# Mutating a minibinder against a prepilin peptidase domain protein

The target is a prepilin type IV endopeptidase peptidase domain-containing protein from Actinomycetes.

Target sequence: MILEILAIAFFAKIAWYDIRTQMIKNSDLLATGLILLMLYWRNWLISFLNFTIYLMLYFISQRKLGEGDLKLSIICTLPLSSFFQLMHAVTITWLIGGVFALFKPKASFAFAPFMILGTVLAKFSIP

Starting binder: DEHTILNIIYTKLFKAMLKIAKEMLKELEKELKEAKKKEDKEDLKEEIEDKKIQIAIIEFMIKLNAFPLAVHLA

Predicted structure:
């Protein structure tokens, strides 16, 4: 109960800070990562696959995907327990974020909220 | 099943996004040909590069969604 509430609070903090600053703090990543590992360490393979996908996207984007987002990808899908949950999370993230990016002006924008949203939606809607 | 239906929907959505992005790229390339100012040309070249990157990402996502569908059918 307490750890789940802390994880939700830190996800919200990461998303809000990214919206305000287009940055992700390493301290927030570490704290969130420790909480998620305590809860979901069994899902480490899914997290590795997610990192691999985002590493490919990092290079396809010619490093326009932020290093903070890449680091977030290591931990953000720890709550997901299956390959199908992972694929839906990544797909939801890039559908919603992709539409937003497609029509936005040249300014950078926060991507962490889309990554977190994709994970939450996949966990609770994909068994 | 549910996963197959979702993957088909996702693929159709990304293909629609791809079509829109390619049309936007064509319009940007047309504007570049018609631009007279060096500053406008540089801005348009940057927009064109960004759109090409977006297209590459969308194409990657279509391929990524094709993998779960192929595994499910096997």
């Amino acid at each position: 109960m307490i750890l789940e509430i802390l994880a939700i609070a830190f996800f919200a903090k990461i998303a809000w800070y990214d919206i305000r600053t287009q940055m992700i703090k390493n301290s927030d990543l570490l704290a969130t990562g420790l909480i998620l590992l305590m809860l979901y360490w069994r899902n480490w393979l899914i997290s590795f696959l997610n990192f691999t996908i985002y590493l490919m996207l990092y290079f396809i984007s010619q490093r326009k995907l932020g290093e903070g987002d890449l680091k977030l990808s290591i931990i953000c899908t720890l709550p997901l327990s299956s390959f199908f949950q992972l694929m839906h999370a990544v797909t939801i993230t890039w559908l919603i974020g992709g539409v937003f990016a497609l029509f936005k002006p040249k300014a950078s924008f926060a991507f962490a909220p889309f990554m977190i949203l994709g994970t939450v939606l996949a966990k609770f809607s994909i068994p | 099943d549910e996963h197959t239906i979702l993957n088909i929907i996702y693929t159709k959505l990304f293909k629609a996004m791809l079509k829109i992005a390619k049309e936007m790229l064509k319009e940007l390339e047309k504007e570049l040909k018609e631009a007279k100012k060096k500053e406008d040309k540089e801005d348009l070249k940057e927009e064109i590069e960004d759109k090409k990157i977006q297209i590459a990402i969308i194409e990657f996502m279509i391929k990524l969604n094709a993998f779960p569908l192929a595994v499910h059918l096997a």

Every structure and binding outcome here is a computational prediction, and nothing has been measured at the bench.

## Leu6Phe + Ala56Phe

Bottom line on Leu6Phe + Ala56Phe: predicted binding is essentially unaffected. In the binder's first helix, Phe6 keeps leucine's contact with target His88 and also reaches Ile126. In the second helix, Phe56 rests against target Ile60, which alanine only grazes. The added hydrophobic contact brings no evident benefit, so the starting design remains the baseline.

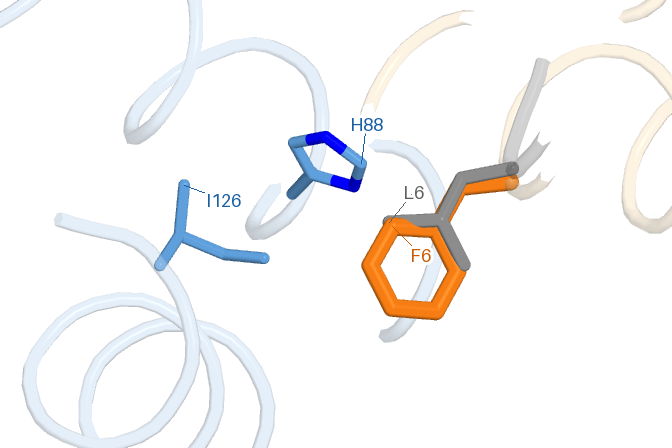
Leu6Phe beside target His88 and Ile126, with the old side chain gray, the new one orange and target residues blue. Each close-up shows one of several predicted models, with close polar atoms joined by dashes; only those that persist from model to model count as bonds in the text.

## Thr4Glu + Ile20Leu

The binder is altered by Thr4Glu + Ile20Leu, and its predicted grip tightens. Position 4 makes no lasting contact with the target either way, while Leu20 meets target Phe103 as isoleucine does. Leucine may fit that ring better, but the contacts don't explain the gain. Both mutations enter the baseline.

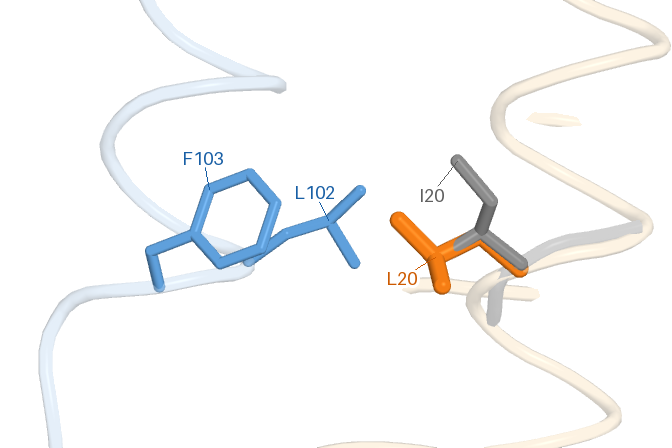
Ile20Leu beside target Leu102 and Phe103.

## Leu13Phe + Leu69Glu

Predicted affinity for Leu13Phe + Leu69Glu: severely compromised. Binder residue 13 lies against target Leu95 before and after, and neither version of residue 69 engages the target consistently. A bulky ring may crowd the interface, or the new charge may unsettle the binder itself. Neither mutation is kept.

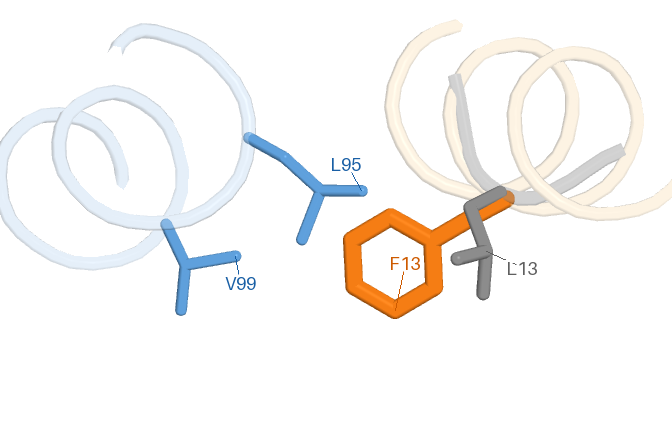
Leu13Phe with target Leu95 and Val99.

## His3Leu + Leu6Val

Bottom line on His3Leu + Leu6Val: poorer predicted binding. Leu3 preserves the contact with target Phe84 but lacks histidine's hydrogen-bonding ring, and the shorter Val6 only brushes target His88. Either could contribute, and the baseline stays put.

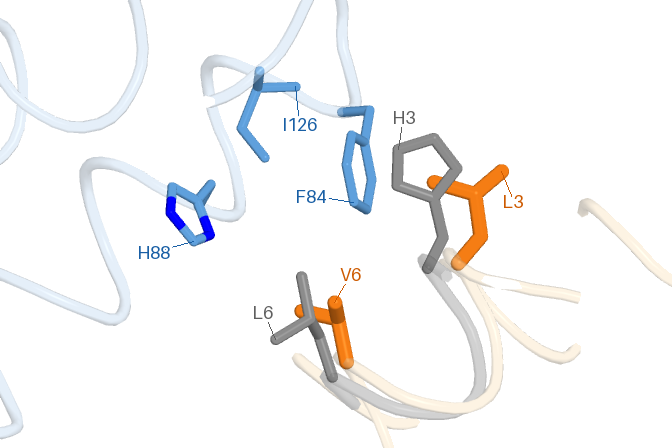
His3Leu and Leu6Val with target Phe84, His88 and Ile126.

## Met17Lys + Leu69Ile

With Met17Lys + Leu69Ile, the binder's modelled grip loosens drastically, and the pair is dropped. Met17 normally nestles against target Gly98 and Val99, while Leu69 has no regular partner on the target. The mutant cannot be placed reliably, so its contacts are unknown. Burying a charge on that nonpolar patch is a plausible cause, although both mutants that alter position 69 fare badly.

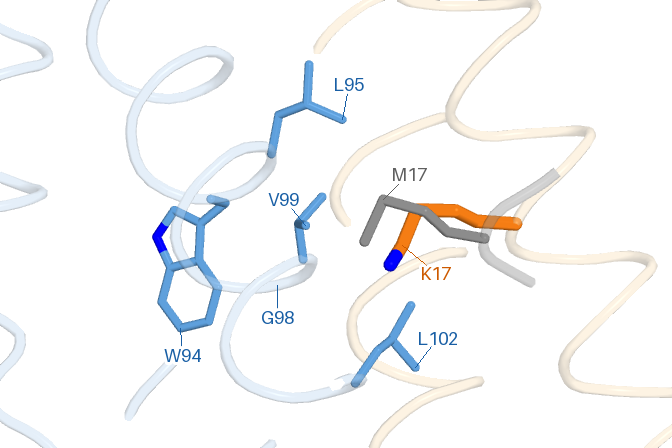
Met17Lys with target Trp94, Leu95, Gly98, Val99 and Leu102.

## Ala21Gly + Pro68Val

Predicted affinity for Ala21Gly + Pro68Val: improved. Binder residue 21 stays at the fringe of target Leu102. Near the end of the second helix, Pro68 only skims target Phe83 and Phe84, whereas Val68 sits against both and adds Met87. Filling this hydrophobic patch is the likelier explanation, though the mutations aren't tested separately. Both join the baseline, even as binder His3 loses contact with target Phe84.

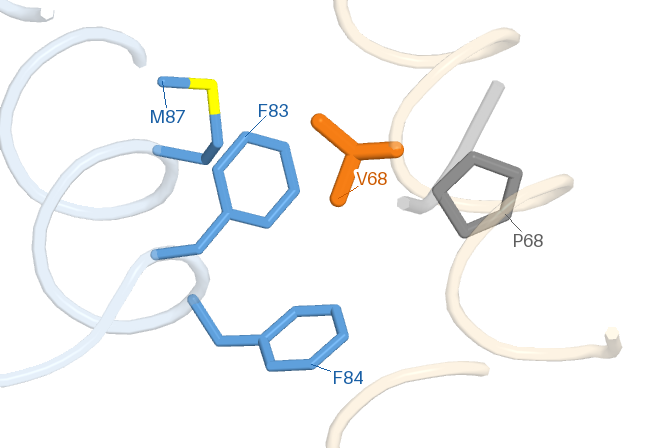
Pro68Val with target Phe83, Phe84 and Met87.

## Glu2Phe + Leu6Ala

Bottom line on Glu2Phe + Leu6Ala: no real change in computed binding. Phe2 reaches target Ile126, where glutamate has no stable contact, while Ala6 gives up most of the contact with target His88. The effects may cancel, or both may be minor. The baseline is unchanged.

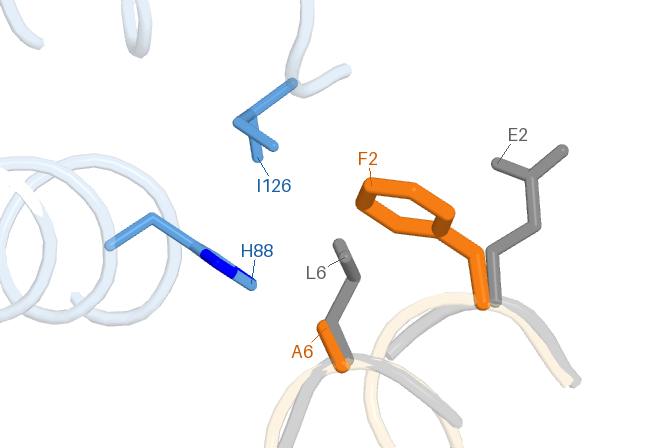
Leu6Ala and Glu2Phe with target His88 and Ile126.

## Leu6Arg + Ala56Glu

Introducing Leu6Arg + Ala56Glu leaves the predicted grip about where it is. Arg6 lies along target His88 and extends to Ile126, but binder Tyr10 loses its hydrogen bond to that histidine. Glu56, like alanine, hardly meets target Ile60. These positions seem peripheral enough to accept charge, and neither mutation is adopted.

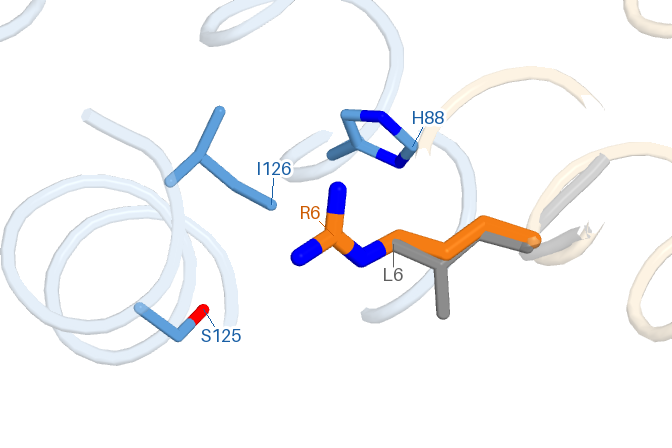
Leu6Arg with target His88, Ser125 and Ile126.

## Phe14Ile + Phe60Asn

Predicted affinity for Phe14Ile + Phe60Asn: sharply reduced. Phe14 spans target Thr91, Trp94 and Leu95, but isoleucine holds only Leu95. Phe60 covers target Met56, Leu57 and Ile60, but asparagine holds only Ile60. Each binder helix thus loses a broad hydrophobic contact, which probably outweighs binder His3 returning to target Phe84. Both phenylalanines stay.

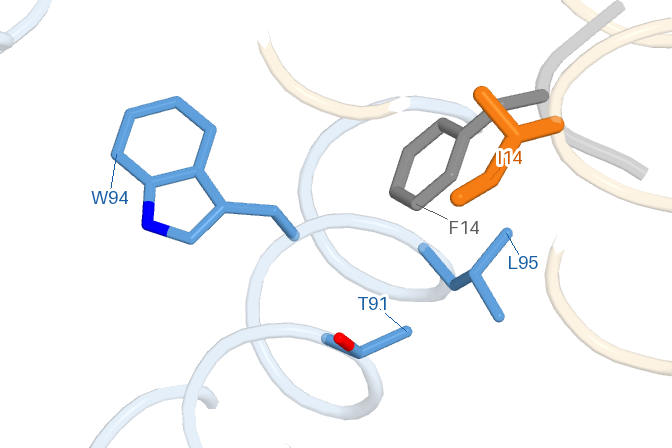
Phe14Ile with target Thr91, Trp94 and Leu95.

## Asp43Asn + Glu47Ser

Bottom line on Asp43Asn + Glu47Ser: predicted binding holds level. Asn43 gives up a salt bridge to target Lys106, and Ser47 loses touch with the same lysine. It sits in a loop, where competition from water may make such pairings worth little. The baseline keeps both acids.

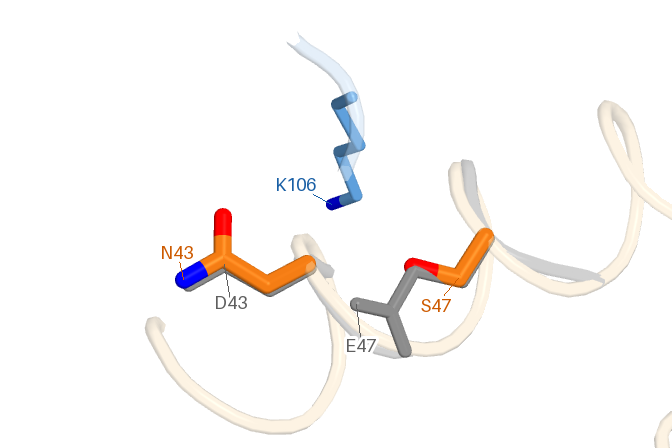
Glu47Ser and Asp43Asn with target Lys106.

## Gln54Asn + His72Phe

The binder takes on Gln54Asn + His72Phe, and its modelled grip loosens. Asn54 still hydrogen-bonds to the backbone of target Ala101 but, being one carbon shorter, loses target Leu102, as does binder Met17. Residue 72 contacts target Phe84 with either ring. Thinner coverage of Leu102 is a reasonable suspect, and the mutant is set aside.

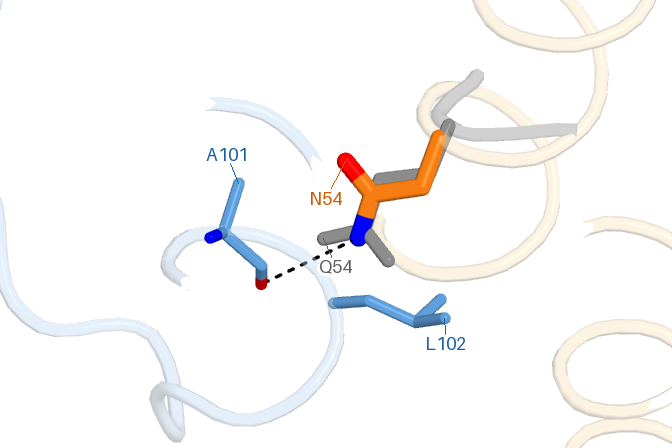
Gln54Asn with target Ala101 and Leu102.

## Leu6His + Ile53Gln

Predicted affinity for Leu6His + Ile53Gln: compromised. His6 maintains the contact with target His88. Gln53 stays against target Gln62 and Lys64 and adds a hydrogen bond to Gln62, but loses Ser61. That bond may not repay the cost of stripping water from an amide. Binder His3 regains target Phe84, yet the baseline stands.

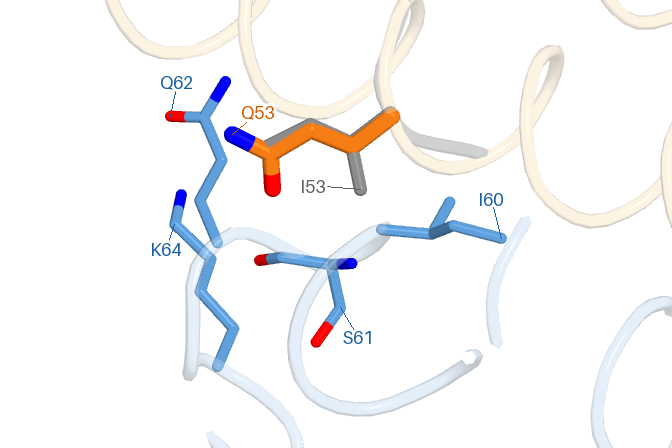
Ile53Gln with target Ile60, Ser61, Gln62 and Lys64.

## Leu13Gly + Asn65Gln

Bottom line on Leu13Gly + Asn65Gln: improved predicted binding, and both carry forward. Gly13 largely withdraws from target Leu95, Gln65 keeps asparagine's hydrogen bond to target Thr91, and binder His3 loses its bond to target His88. These contacts don't account for the gain. Glutamine may reach more comfortably, or less bulk at 13 may help, which would fit the Leu13Phe result.

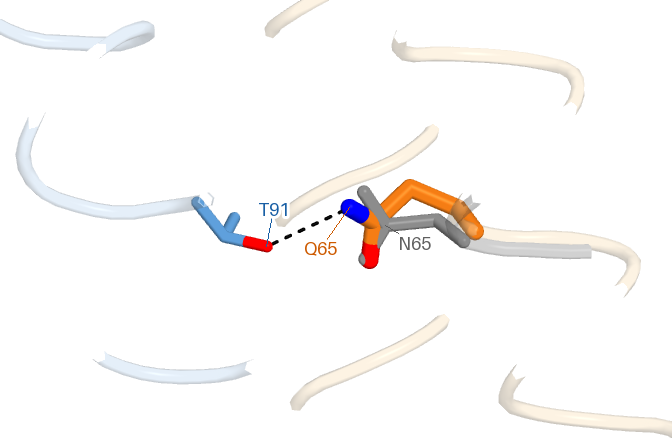
Asn65Gln with target Thr91.

## Glu27Asp + Met61Phe

After Glu27Asp + Met61Phe, the computed grip is much the same. Residue 27 has no consistent target partner in either form. Phe61 retains methionine's contacts with target Val90 and Trp94 and adds Leu57, so there seems to be room for a ring. Binder Phe60 gains target Ile53 and binder Val71 gains target Phe84, while binder Tyr10 loses target Leu95. The baseline doesn't move.

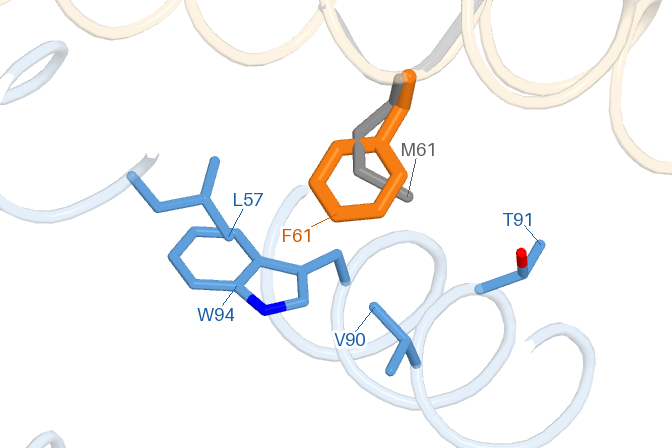
Met61Phe with target Leu57, Val90, Thr91 and Trp94.

## Glu2Phe + Gly21Ala

Predicted affinity for Glu2Phe + Gly21Ala: effectively unaltered, so neither is kept. Phe2 again finds target Ile126, and residue 21 still just grazes target Leu102. Binder His3 recovers its bond to target His88, but binder Tyr10 and Met17 lose target Leu95, and binder Glu46 loses its salt bridge to target Lys106. Restoring alanine at no apparent cost hints that Val68 drives the earlier gain.

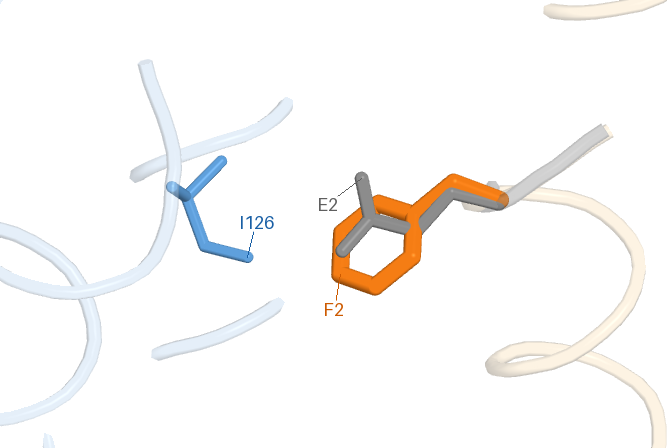
Glu2Phe with target Ile126.

## Leu6Ala + Glu47Gln

Bottom line on Leu6Ala + Glu47Gln: binding is predicted to stay about the same, and the baseline holds. By now Leu6 only skims target His88 and Ile126, so alanine has little to lose. Gln47 lets go of target Lys106, again suggesting that this contact is dispensable.

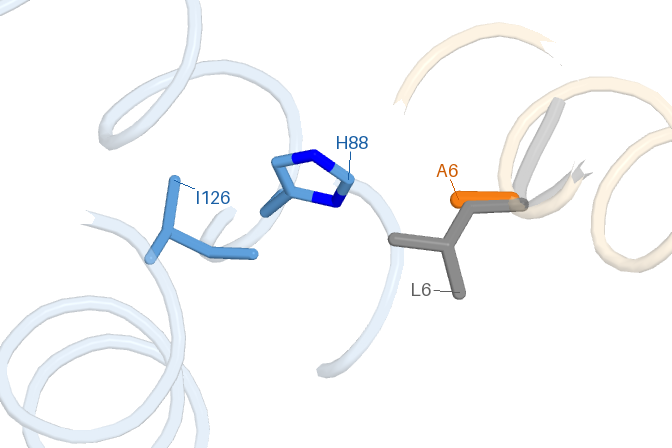
Leu6Ala with target His88 and Ile126.

## Tyr10Val + Phe60His

Changing the binder by Tyr10Val + Phe60His greatly weakens its predicted grip. Tyr10 hydrogen-bonds to target His88 and lies across His88, Thr91 and Leu95, whereas valine reaches only Thr91. His60, like Asn60 earlier, keeps target Ile60 but loses Met56 and Leu57, suggesting that a polar ring cannot stand in for phenylalanine. Binder Glu46 also parts from target Lys106. The pair is rejected.

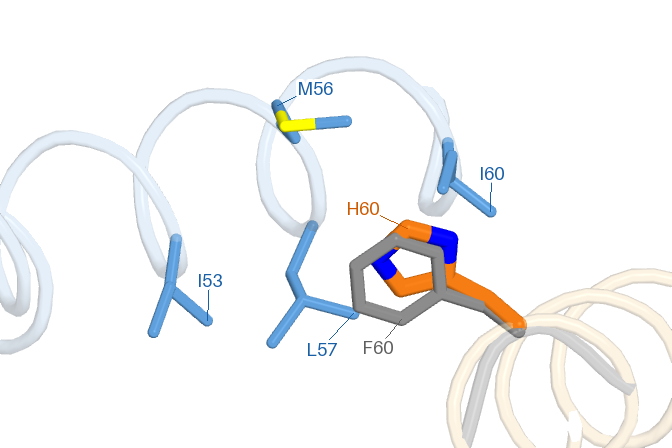
Phe60His with target Ile53, Met56, Leu57 and Ile60.

## Lys51Val + Gln65Leu

Predicted affinity for Lys51Val + Gln65Leu: heavily compromised, so neither is retained. Val51 cannot make lysine's hydrogen bond to the backbone of target Leu102, and Leu65 touches target Thr91 without bonding to it. Leaving those polar groups unpaired may be costly. Binder Phe14, Met17 and Glu46 also lose target Thr91, Leu102 and Lys106 respectively, although binder Ile57 gains target Ser61.

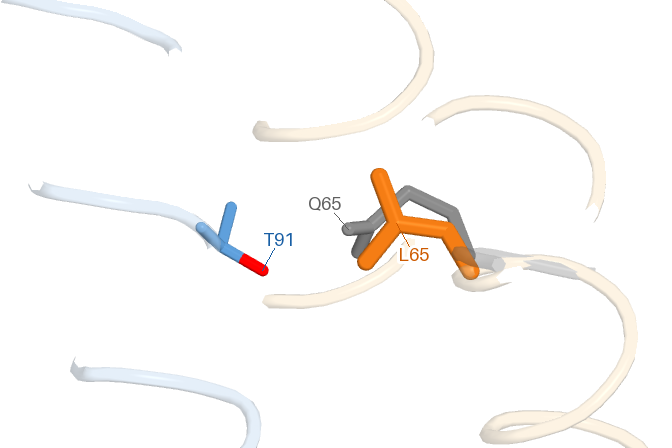
Gln65Leu with target Thr91.

## Leu20Glu + Gln54Val

Bottom line on Leu20Glu + Gln54Val: predicted binding is about equal, and the baseline remains. Glu20 still leans on target Phe103. Val54 forfeits the backbone hydrogen bond to target Ala101 but fits against both Ala101 and Leu102, while binder Met17 loses the latter. Set beside Gln54Asn, this suggests that nonpolar contact matters more at 54 than the bond does.

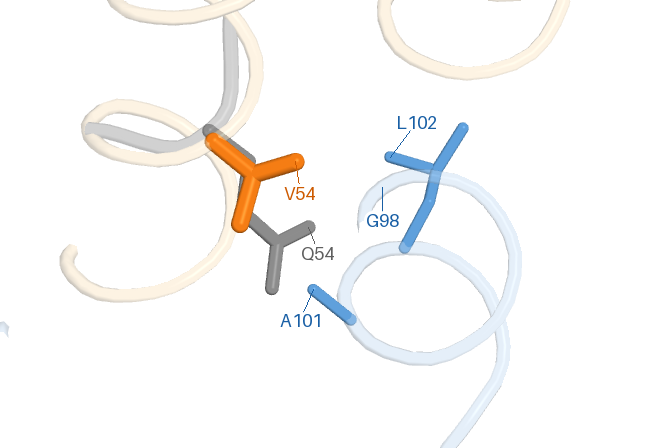
Gln54Val with target Gly98, Ala101 and Leu102.

## Thr4Glu + Leu13Gly + Ile20Leu + Ala21Gly + Asn65Gln + Pro68Val

The best design overall carries these six mutations. It is predicted to bind far better than the starting binder, with a confidently modelled interface.

Final binder: DEHEILNIIYTKGFKAMLKLGKEMLKELEKELKEAKKKEDKEDLKEEIEDKKIQIAIIEFMIKLQAFVLAVHLA

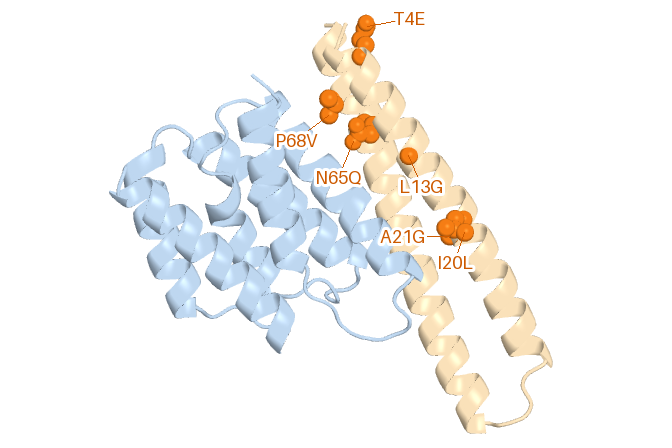
The final complex, with the target pale blue, the binder pale orange and side chains that differ from the start as orange spheres.

## What this target wants from a binder

The predictions favor broad hydrophobic coverage of the target's helices, though paired mutations make each position's role an inference. Binder Tyr10 and Phe14 supply large rings for the target surface from His88 to Leu95, and binder Phe60 covers target Met56, Leu57 and Ile60. Nonpolar side chains also suit binder positions 17, 53, 61 and 68, with valine at 68 filling the patch of target Phe83, Phe84 and Met87.

Among polar contacts, the models favor binder Lys51 bonding to the backbone of target Leu102 and an amide at 65 bonding to target Thr91. Binder position 54 appears to need a side chain that touches target Leu102.

They disfavor shrinking the central aromatics or making position 60 polar, adding charge at 17 or bulk at 13, and making 51 and 65 hydrophobic together. Changing binder Leu69 also calls for caution. Extra contact with target Ile126, or pairing with target Lys106, is expected to matter little.